Redesigning a minibinder against a Rhodoferax ferrireducens antitoxin domain protein

The target was the antitoxin Xre/MbcA/ParS-like toxin-binding domain-containing protein of Rhodoferax ferrireducens.

Target sequence: MNSPKGTASPHDAAFDTLLAIAHQMLQDNADAQAMDFDVVTWLTTWIEQPLPALGGVTPASLMVTQAGVELVSDVLKSMASGAYR

Starting binder sequence: SKEKEYTFRILKLYLFAPDAEGPVKALEKVAEIDPEIIEALFDWAVNKAPDELLEDILQMLKKVRKKVKNKELKKMIEEAIKKLEEKIERLRQ

Structure prediction before any mutation:
Amino acid sequence: MNSPKGTASPHDAAFDTLLAIAHQMLQDNADAQAMDFDVVTWLTTWIEQPLPALGGVTPASLMVTQAGVELVSDVLKSMASGAYR
Amino acid sequence: SKEKEYTFRILKLYLFAPDAEGPVKALEKVAEIDPEIIEALFDWAVNKAPDELLEDILQMLKKVRKKVKNKELKKMIEEAIKKLEEKIERLRQ
């Protein structure tokens, strides 16, 4: 009855963790040149893709354990490496 | 500028999109507006991206190469593919 408020299921919590990383990568900037980018849709589809970086498995398949979430998070964070200038 | 940084970061995420439709449209649009950002993206892919991501990037660039119509952009993609293949081969040894 008392399900933890503010605690999602393991998969939902994992997705929210990854979404926070993706949002941080983009920073909320108004930009006349900026493309309208739907990060939620991107992430939703990305986690279902077999990734070479993960040896051919999907992020979703790994998001069932904390260790798997950390591995997927590390992949996502690595995309943010290297500033434009 | 922050506007160029934001666009650059979106393009990075597009390199990991599920298919080439979004990436092709984004690359062609940005190539017309500010080709320096495209140059920076491919420099990042070849020289700065973590080794663990190189196969993911290469796979996407091969898909976009097939669909891109802009000749100059296609040439840049082909050069990036060549450099990535060489780098991946060196890392395998």
């Amino acid at each position: 009855m008392n399900s933890p408020k503010g605690t999602a299921s393991p998969h939902d919590a994992a997705f929210d963790t990854l979404l926070a990383i993706a949002h941080q990568m983009l920073q909320d900037n108004a930009d006349a040149q900026a493309m309208d980018f739907d990060v939620v849709t991107w992430l939703t589809t990305w986690i279902e893709q077999p990734l070479p970086a993960l040896g051919g498995v999907t992020p979703a398949s790994l998001m069932v354990t904390q260790a798997g979430v950390e591995l997927v998070s590390d992949v996502l964070k690595s995309m943010a490496s290297g500033a434009y200038r | 500028s922050k506007e160029k940084e934001y666009t650059f970061r979106i393009l990075k995420l597009y390199l990991f999109a599920p298919d080439a439709e979004g990436p092709v449209k984004a690359l062609e649009k940005v190539a017309e507006i500010d080709p320096e950002i495209i140059e920076a993206l491919f420099d990042w892919a070849v020289n700065k991206a973590p080794d663990e991501l190189l196969e993911d990037i290469l796979q996407m660039l091969k898909k976009v190469r097939k669909k891109v119509k802009n000749k100059e952009l296609k040439k840049m993609i082909e050069e990036a593919i060549k450099k990535l293949e060489e780098k991946i081969e060196r890392l395998r040894q």

All structures and binding changes described here were predicted by computation, and none was confirmed by measurement.

The first mutant carried E52M in binder helix 4, where the glutamate only grazed target A53. Its predicted interaction gained strength over the starting design. The methionine packed against target V75, probably a better partner for a nonpolar chain than for a carboxylate. This mutant became the reference, the design on which further edits were made and judged.

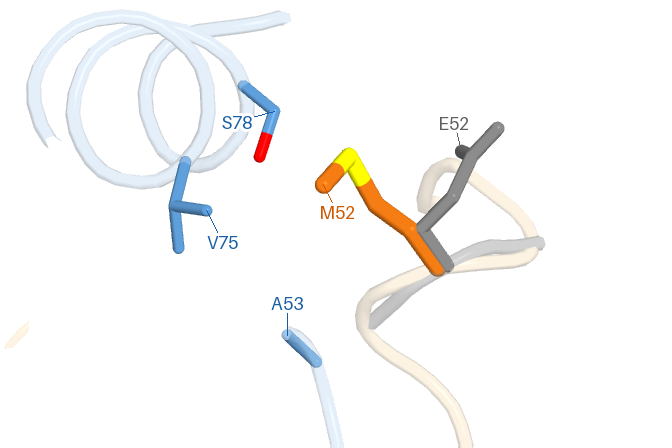
E52M near target A53, V75 and S78, with the old side chain gray, the new one orange and target residues blue. Only one of the repeated predictions is pictured each time, with dashes for its possible hydrogen bonds; some don't hold up in repeat predictions, and the text doesn't count them.

K4E+A40M changed positions in helices 1 and 3 that both rested on target Y84. Following these edits, the binder was expected to hold the target about as tightly as the reference, which was retained. Both new residues still touched Y84, and the methionine reached target R85. Binder E5, however, lost its hydrogen bond to the Y84 backbone and binder F8 left target A83, so gains and losses may have cancelled.

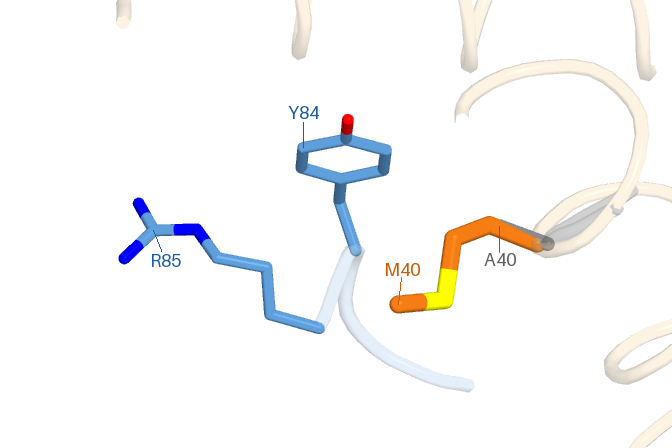
A40M beside target Y84 and R85.

In K12V+W44F, the helix 1 lysine had donated hydrogen bonds to the backbone of target M79, S81 and G82, while the helix 3 tryptophan had packed on M79 and bonded to the S81 backbone. The pair was predicted to leave binding essentially unchanged and was not kept. Valine lay against target M79, phenylalanine against G82, and binder P50 met target S81. Neither new side chain can donate a hydrogen bond, so packing apparently compensated.

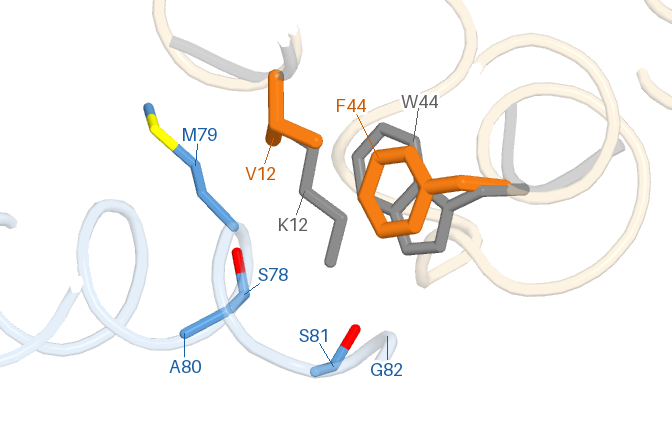
W44F and K12V along target residues S78 to G82.

K2M replaced a helix 1 lysine that scarcely reached target N29. With this edit, predicted affinity stayed about where it was, and so did the reference. Methionine made firmer contact with N29, but a polar loop residue probably offers little to a nonpolar chain.

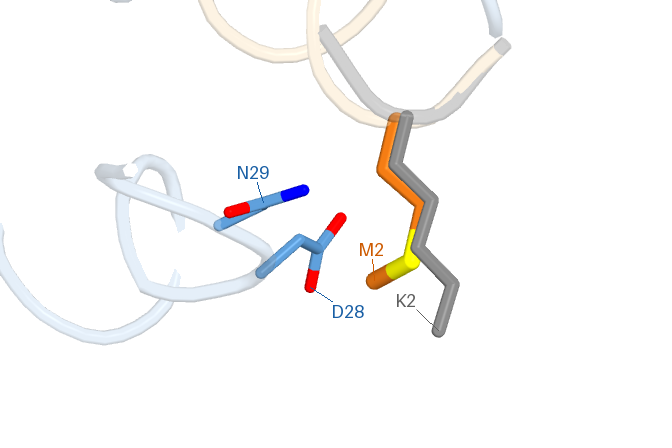
K2M near target D28 and N29.

L13M+L53A altered L13 in helix 1, which sat against target M25, L26, F37 and W42, and L53 in helix 4, which lay on target S78 and M79. For this binder, the computed association was strongly disfavored relative to the reference, and the edits were dropped. No reliable bound arrangement emerged. Alanine removes much nonpolar surface and methionine is more flexible than leucine, so either edit could have been responsible.

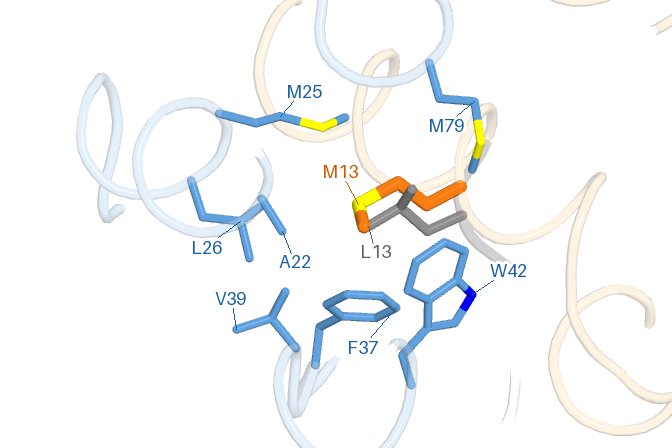
L13M among target M25, L26, F37, W42 and M79.

Y6N+K12R+L53V changed those same K12 and L53 sites, together with a helix 1 tyrosine that contacted target L26, N29 and A30. Under these edits, predicted binding was far worse, and the reference stood. Asparagine touched target D31, and arginine kept the lysine's backbone partners while adding target A80. Valine only brushed target V75 and S78, suggesting that it was too short to cover M79. Binder E5 and I37 also lost contacts with target Y84, so the cause remained uncertain.

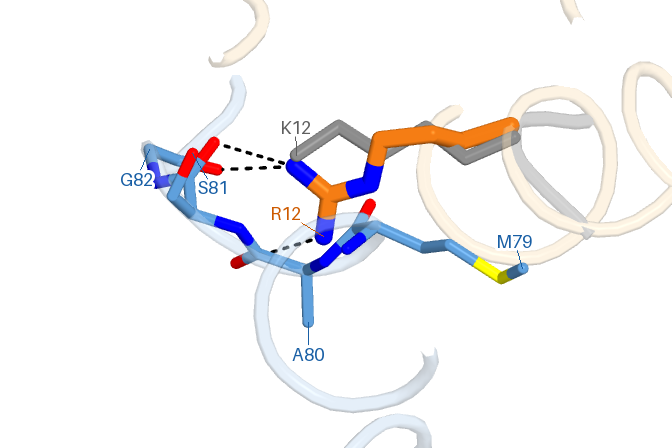
K12R beside target M79, A80, S81 and G82.

Y6R+A17S replaced the same tyrosine, along with a loop alanine at the fringe of target W42. The modelled interaction gained strength, and this mutant became the reference. Arginine formed a salt bridge with target D28 and packed on A34, whereas serine stayed as marginal as alanine. The charge pairing is the likelier explanation, although neither edit was tested alone.

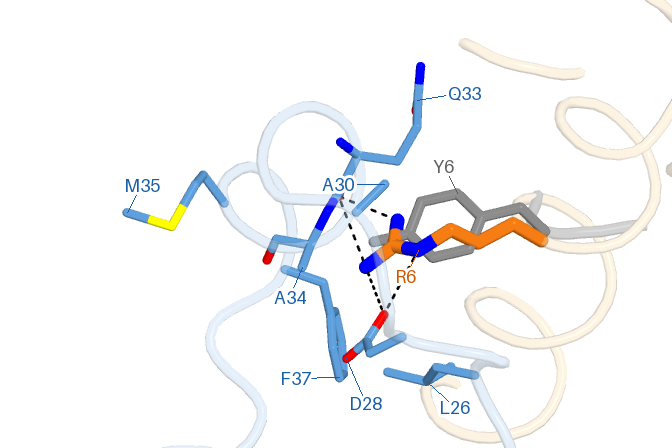
Y6R near target L26, D28, A34 and M35.

E5D+F8V shortened two helix 1 residues. The glutamate had packed on target Y84 and bonded to its backbone, and the phenylalanine had covered target A83 and Y84. Following these edits, the binder was predicted to bind far less tightly, and they were discarded. Neither replacement maintained contact with the target. Binder K4 also left Y84, and binder K12 lost its bonds to target S81 and G82. The shorter side chains probably could not hold the target's C-terminal loop in place.

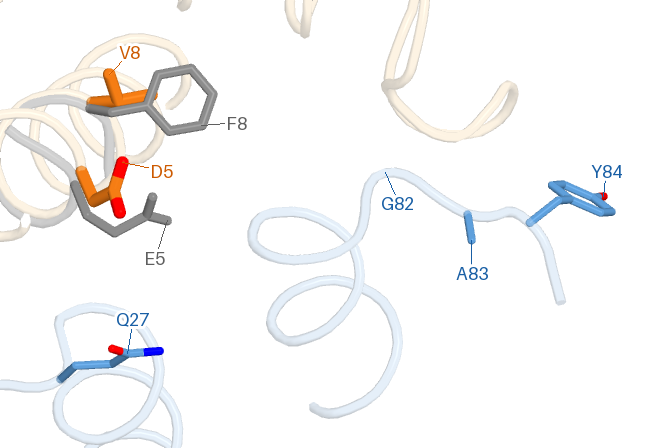
E5D and F8V near target Q27, G82, A83 and Y84.

K4R+A31D+A40E revisited the helix 1 and helix 3 positions on target Y84 and added a helix 2 site with no lasting target contact. In the calculations, the combination left binding about the same, so the reference was retained. Arginine hydrogen-bonded to Y84, glutamate touched Y84 and target R85, and aspartate stayed off the interface. As with K4E+A40M, binder E5 lost its backbone bond and binder F8 left target A83, possibly offsetting the gains.

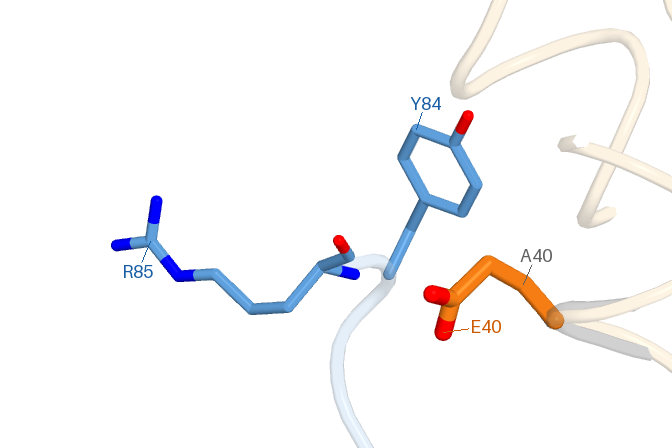
A40E next to target Y84 and R85.

E5K+R9Y+P18N replaced the helix 1 glutamate on target Y84, a helix 1 arginine that bonded to the backbone of target M25 and touched Q27, and a loop proline resting on target T45 and Q49. With these edits, predicted affinity rose, and the mutant became the reference. Lysine still packed on Y84, without the backbone bond, and asparagine made only faint contact. Tyrosine lay against target M25 and A80, while binder I10 gained target L26. Aromatic cover of this nonpolar patch plausibly helped, but its contribution was not isolated.

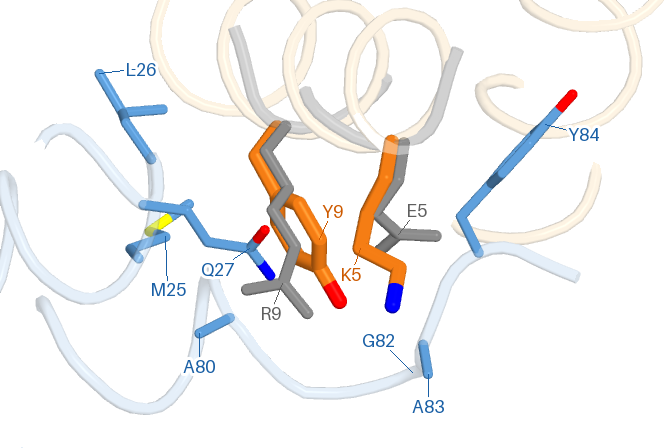
R9Y and E5K near target M25, Q27, A80 and Y84.

In F16L+D56N, the helix 1 phenylalanine had packed on target M79, its backbone bonding to target Q49. The helix 4 aspartate had lain against target P52 and A53 and bonded to the A53 backbone. The predicted association was heavily disfavored, and the reference stood. Leucine touched target W42 and M79, and asparagine bonded to the backbone of target P50 instead of A53. Binder K12 and W44 both lost their bonds to target S81. A carboxylate may suit the A53 backbone NH better than an amide does, though the lost aromatic ring could also have mattered.

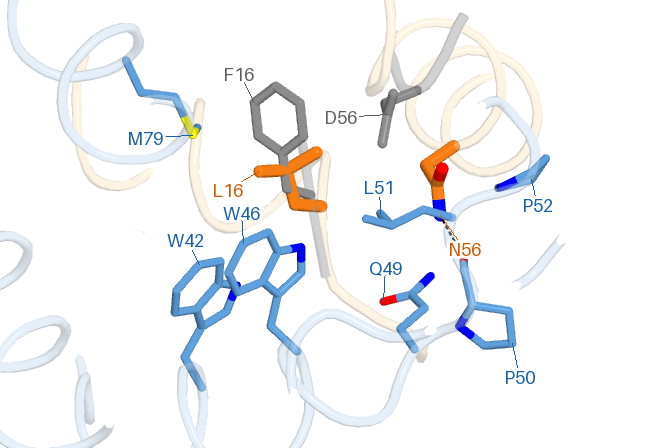
D56N and F16L near target W42, Q49, P50, P52 and M79.

I37A+D56R changed that aspartate and a helix 3 isoleucine that leaned on target Y84. Under these edits, computed binding was far worse, and neither was kept. The model found no dependable placement for the binder. An arginine side chain cannot accept the aspartate's hydrogen bond, and alanine offers Y84 little surface, so both may have contributed.

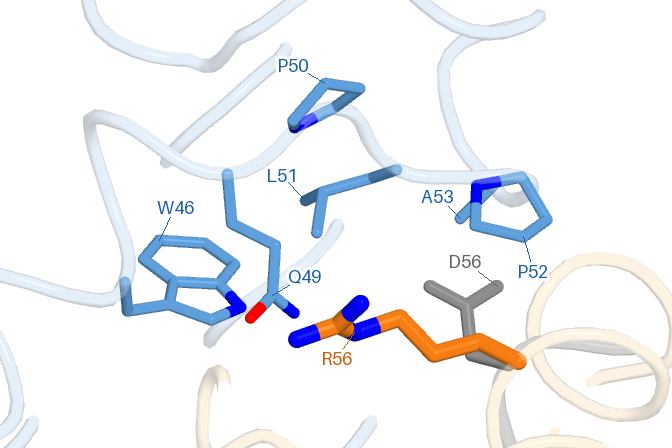
D56R, laid onto the earlier design's pose, near target Q49, P52 and A53.

K5R+E36N exchanged the helix 1 lysine on target Y84 and a helix 3 glutamate that just skimmed the same ring. The predicted interaction roughly kept the strength of the reference, which remained in place. Arginine turned to bond with target Q27 and the M25 backbone, and asparagine had no stable contact. Position 5 seemed to have traded one set of partners for a comparable one.

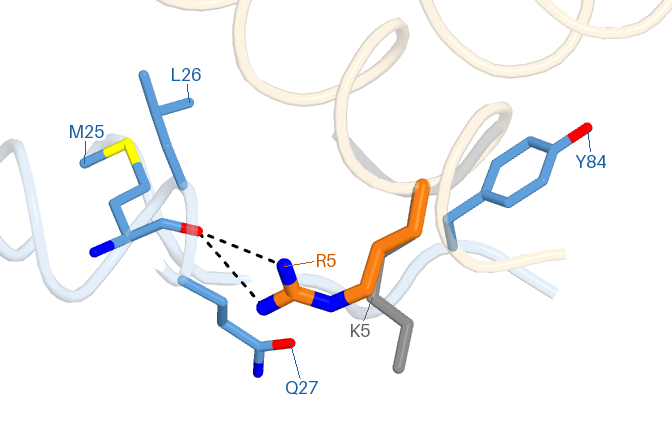
K5R near target M25, Q27 and Y84.

Y9S+K12D+P50I replaced the helix 1 tyrosine on target M25 and A80, the lysine bonded to the backbone of target M79, S81 and G82, and a loop proline on target S78. Following these edits, the binder was expected to bind much less tightly, and they were dropped. The complex could not be modelled with any certainty. Aspartate probably repelled the carbonyl oxygens that lysine had engaged, although losing the tyrosine ring or the proline's rigidity may also have hurt.

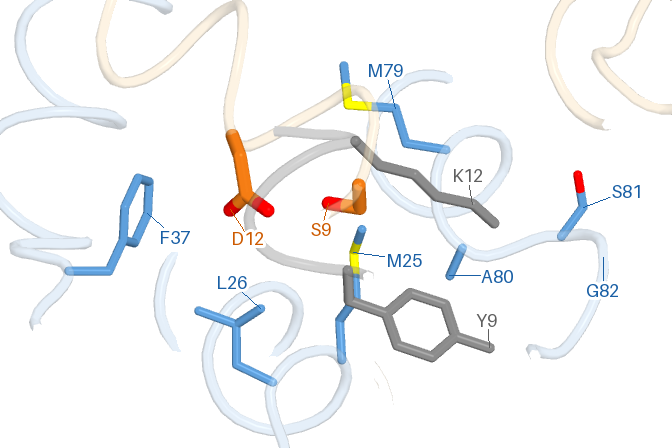
Y9S and K12D, laid onto the earlier design's pose, near target M25 and M79 to G82.

K5T+L53W altered the helix 1 lysine on target Y84 and the helix 4 leucine on target S78 and M79. The pair was predicted to weaken binding greatly and was not adopted. Threonine hardly reached target Q27 or Y84. Tryptophan packed on target A53, V75 and M79 and bonded to S78, but binder W44 lost M79 and binder D56 lost its packing on A53. The large ring may have won its contacts by displacing its neighbors.

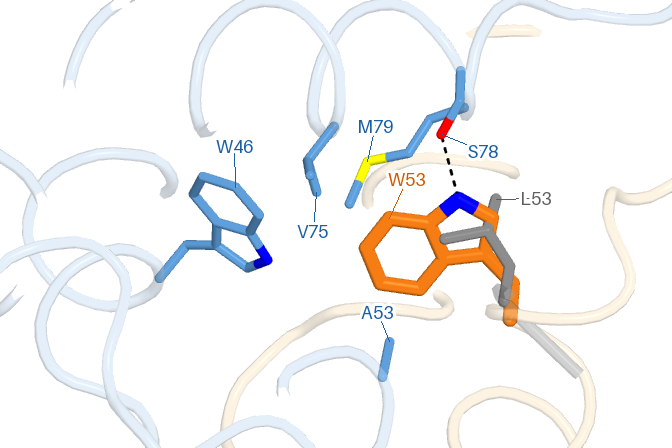
L53W among target W46, A53, V75, S78 and M79.

A26M+D56I changed a helix 2 alanine at the edge of target M35 and the helix 4 aspartate at target P52 and A53. With these edits, predicted affinity fell sharply, leaving the reference unchanged. Methionine packed on M35, but isoleucine retained only P52, and binder Y9, I10 and W44 all lost packing contacts. The missing bond to the A53 backbone, also absent with asparagine, was a likely cause.

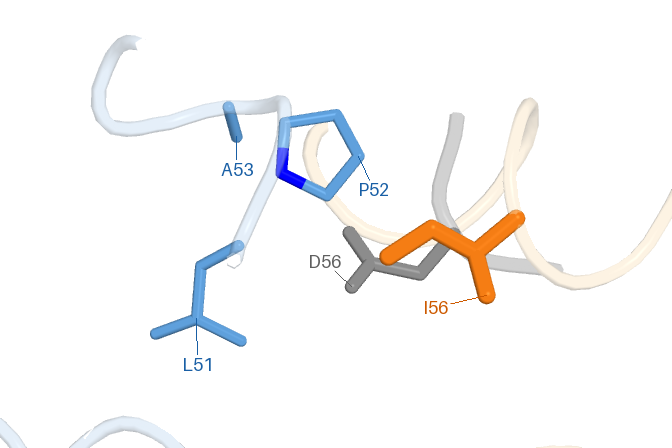
D56I beside target L51, P52 and A53.

K12M+P50M+L53I replaced the backbone-bonding lysine of helix 1, the loop proline on target S78, and the helix 4 leucine on target S78 and M79. The computed association was strongly disfavored, and the edits were set aside. Binder M12 and I53 each packed only on target M79, and binder M50 stayed on S78. Binder I37 lost target Y84, and binder D56 lost its packing on target A53. Since a nonpolar residue at 12 had been tolerated in K12V+W44F, suspicion fell more on positions 50 and 53.

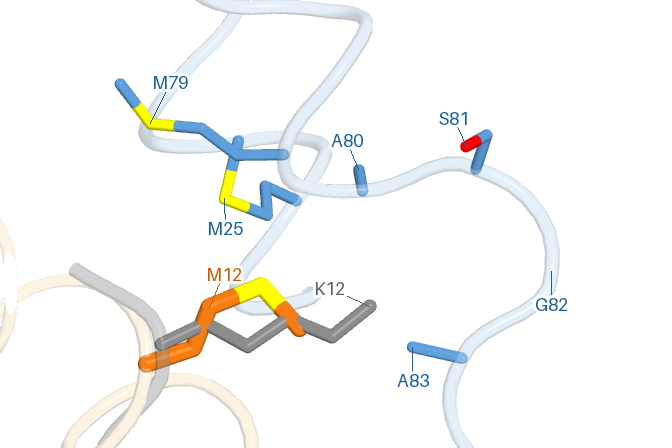
K12M near target M25 and M79 to A83.

K12M+L53T changed the same lysine and leucine while leaving the proline intact. Under these edits, predicted binding was again far worse, and the reference stood. Methionine packed on target M25, M79 and A80, but threonine had no persistent contact, and binder I37, W44 and E55 each lost an interaction. Whether smaller, larger or differently branched, every replacement of L53 had accompanied a large predicted loss. This suggests a close fit for leucine, although it was never edited alone.

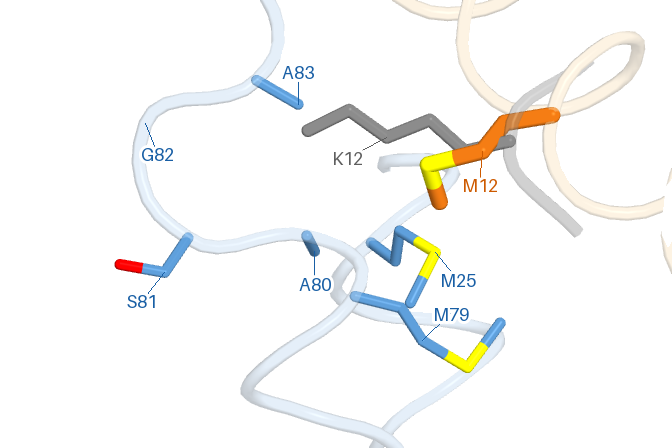
K12M in K12M+L53T, near target M25, M79, A80 and S81.

The best design overall carried E5K+Y6R+R9Y+A17S+P18N+E52M and was predicted to bind far better than the starting design.

Final binder sequence: SKEKKRTFYILKLYLFSNDAEGPVKALEKVAEIDPEIIEALFDWAVNKAPDMLLEDILQMLKKVRKKVKNKELKKMIEEAIKKLEEKIERLRQ

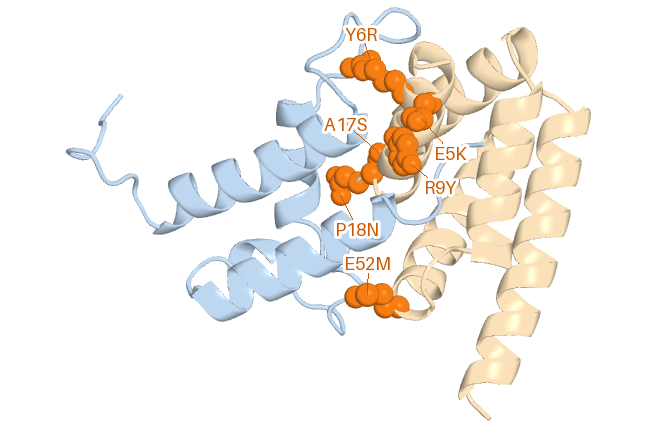
The final complex, with the target pale blue, the binder pale orange and side chains that differ from the start shown as orange spheres.

The predictions favor a binder that covers target M25, L26, F37, W42 and M79 with large nonpolar side chains, here Y9, I10, L13 and F16, and places L53 against target S78 and M79. They favor aspartate at binder position 56 to engage the target A53 backbone, arginine at 6 near target D28, and F8 and I37 against target Y84. Methionine was preferred to glutamate at binder position 52, although its contact with target V75 was not evident in the final model. Binder K12 and W44 suited the backbone of target M79 to G82, but a valine and phenylalanine pair served about as well, and binder positions 2, 4 and 40 tolerated change. Judged mostly from combined edits, the changes to avoid are replacing binder L13, L53 or D56, shrinking the side chains around target Y84, and putting an acid at binder position 12.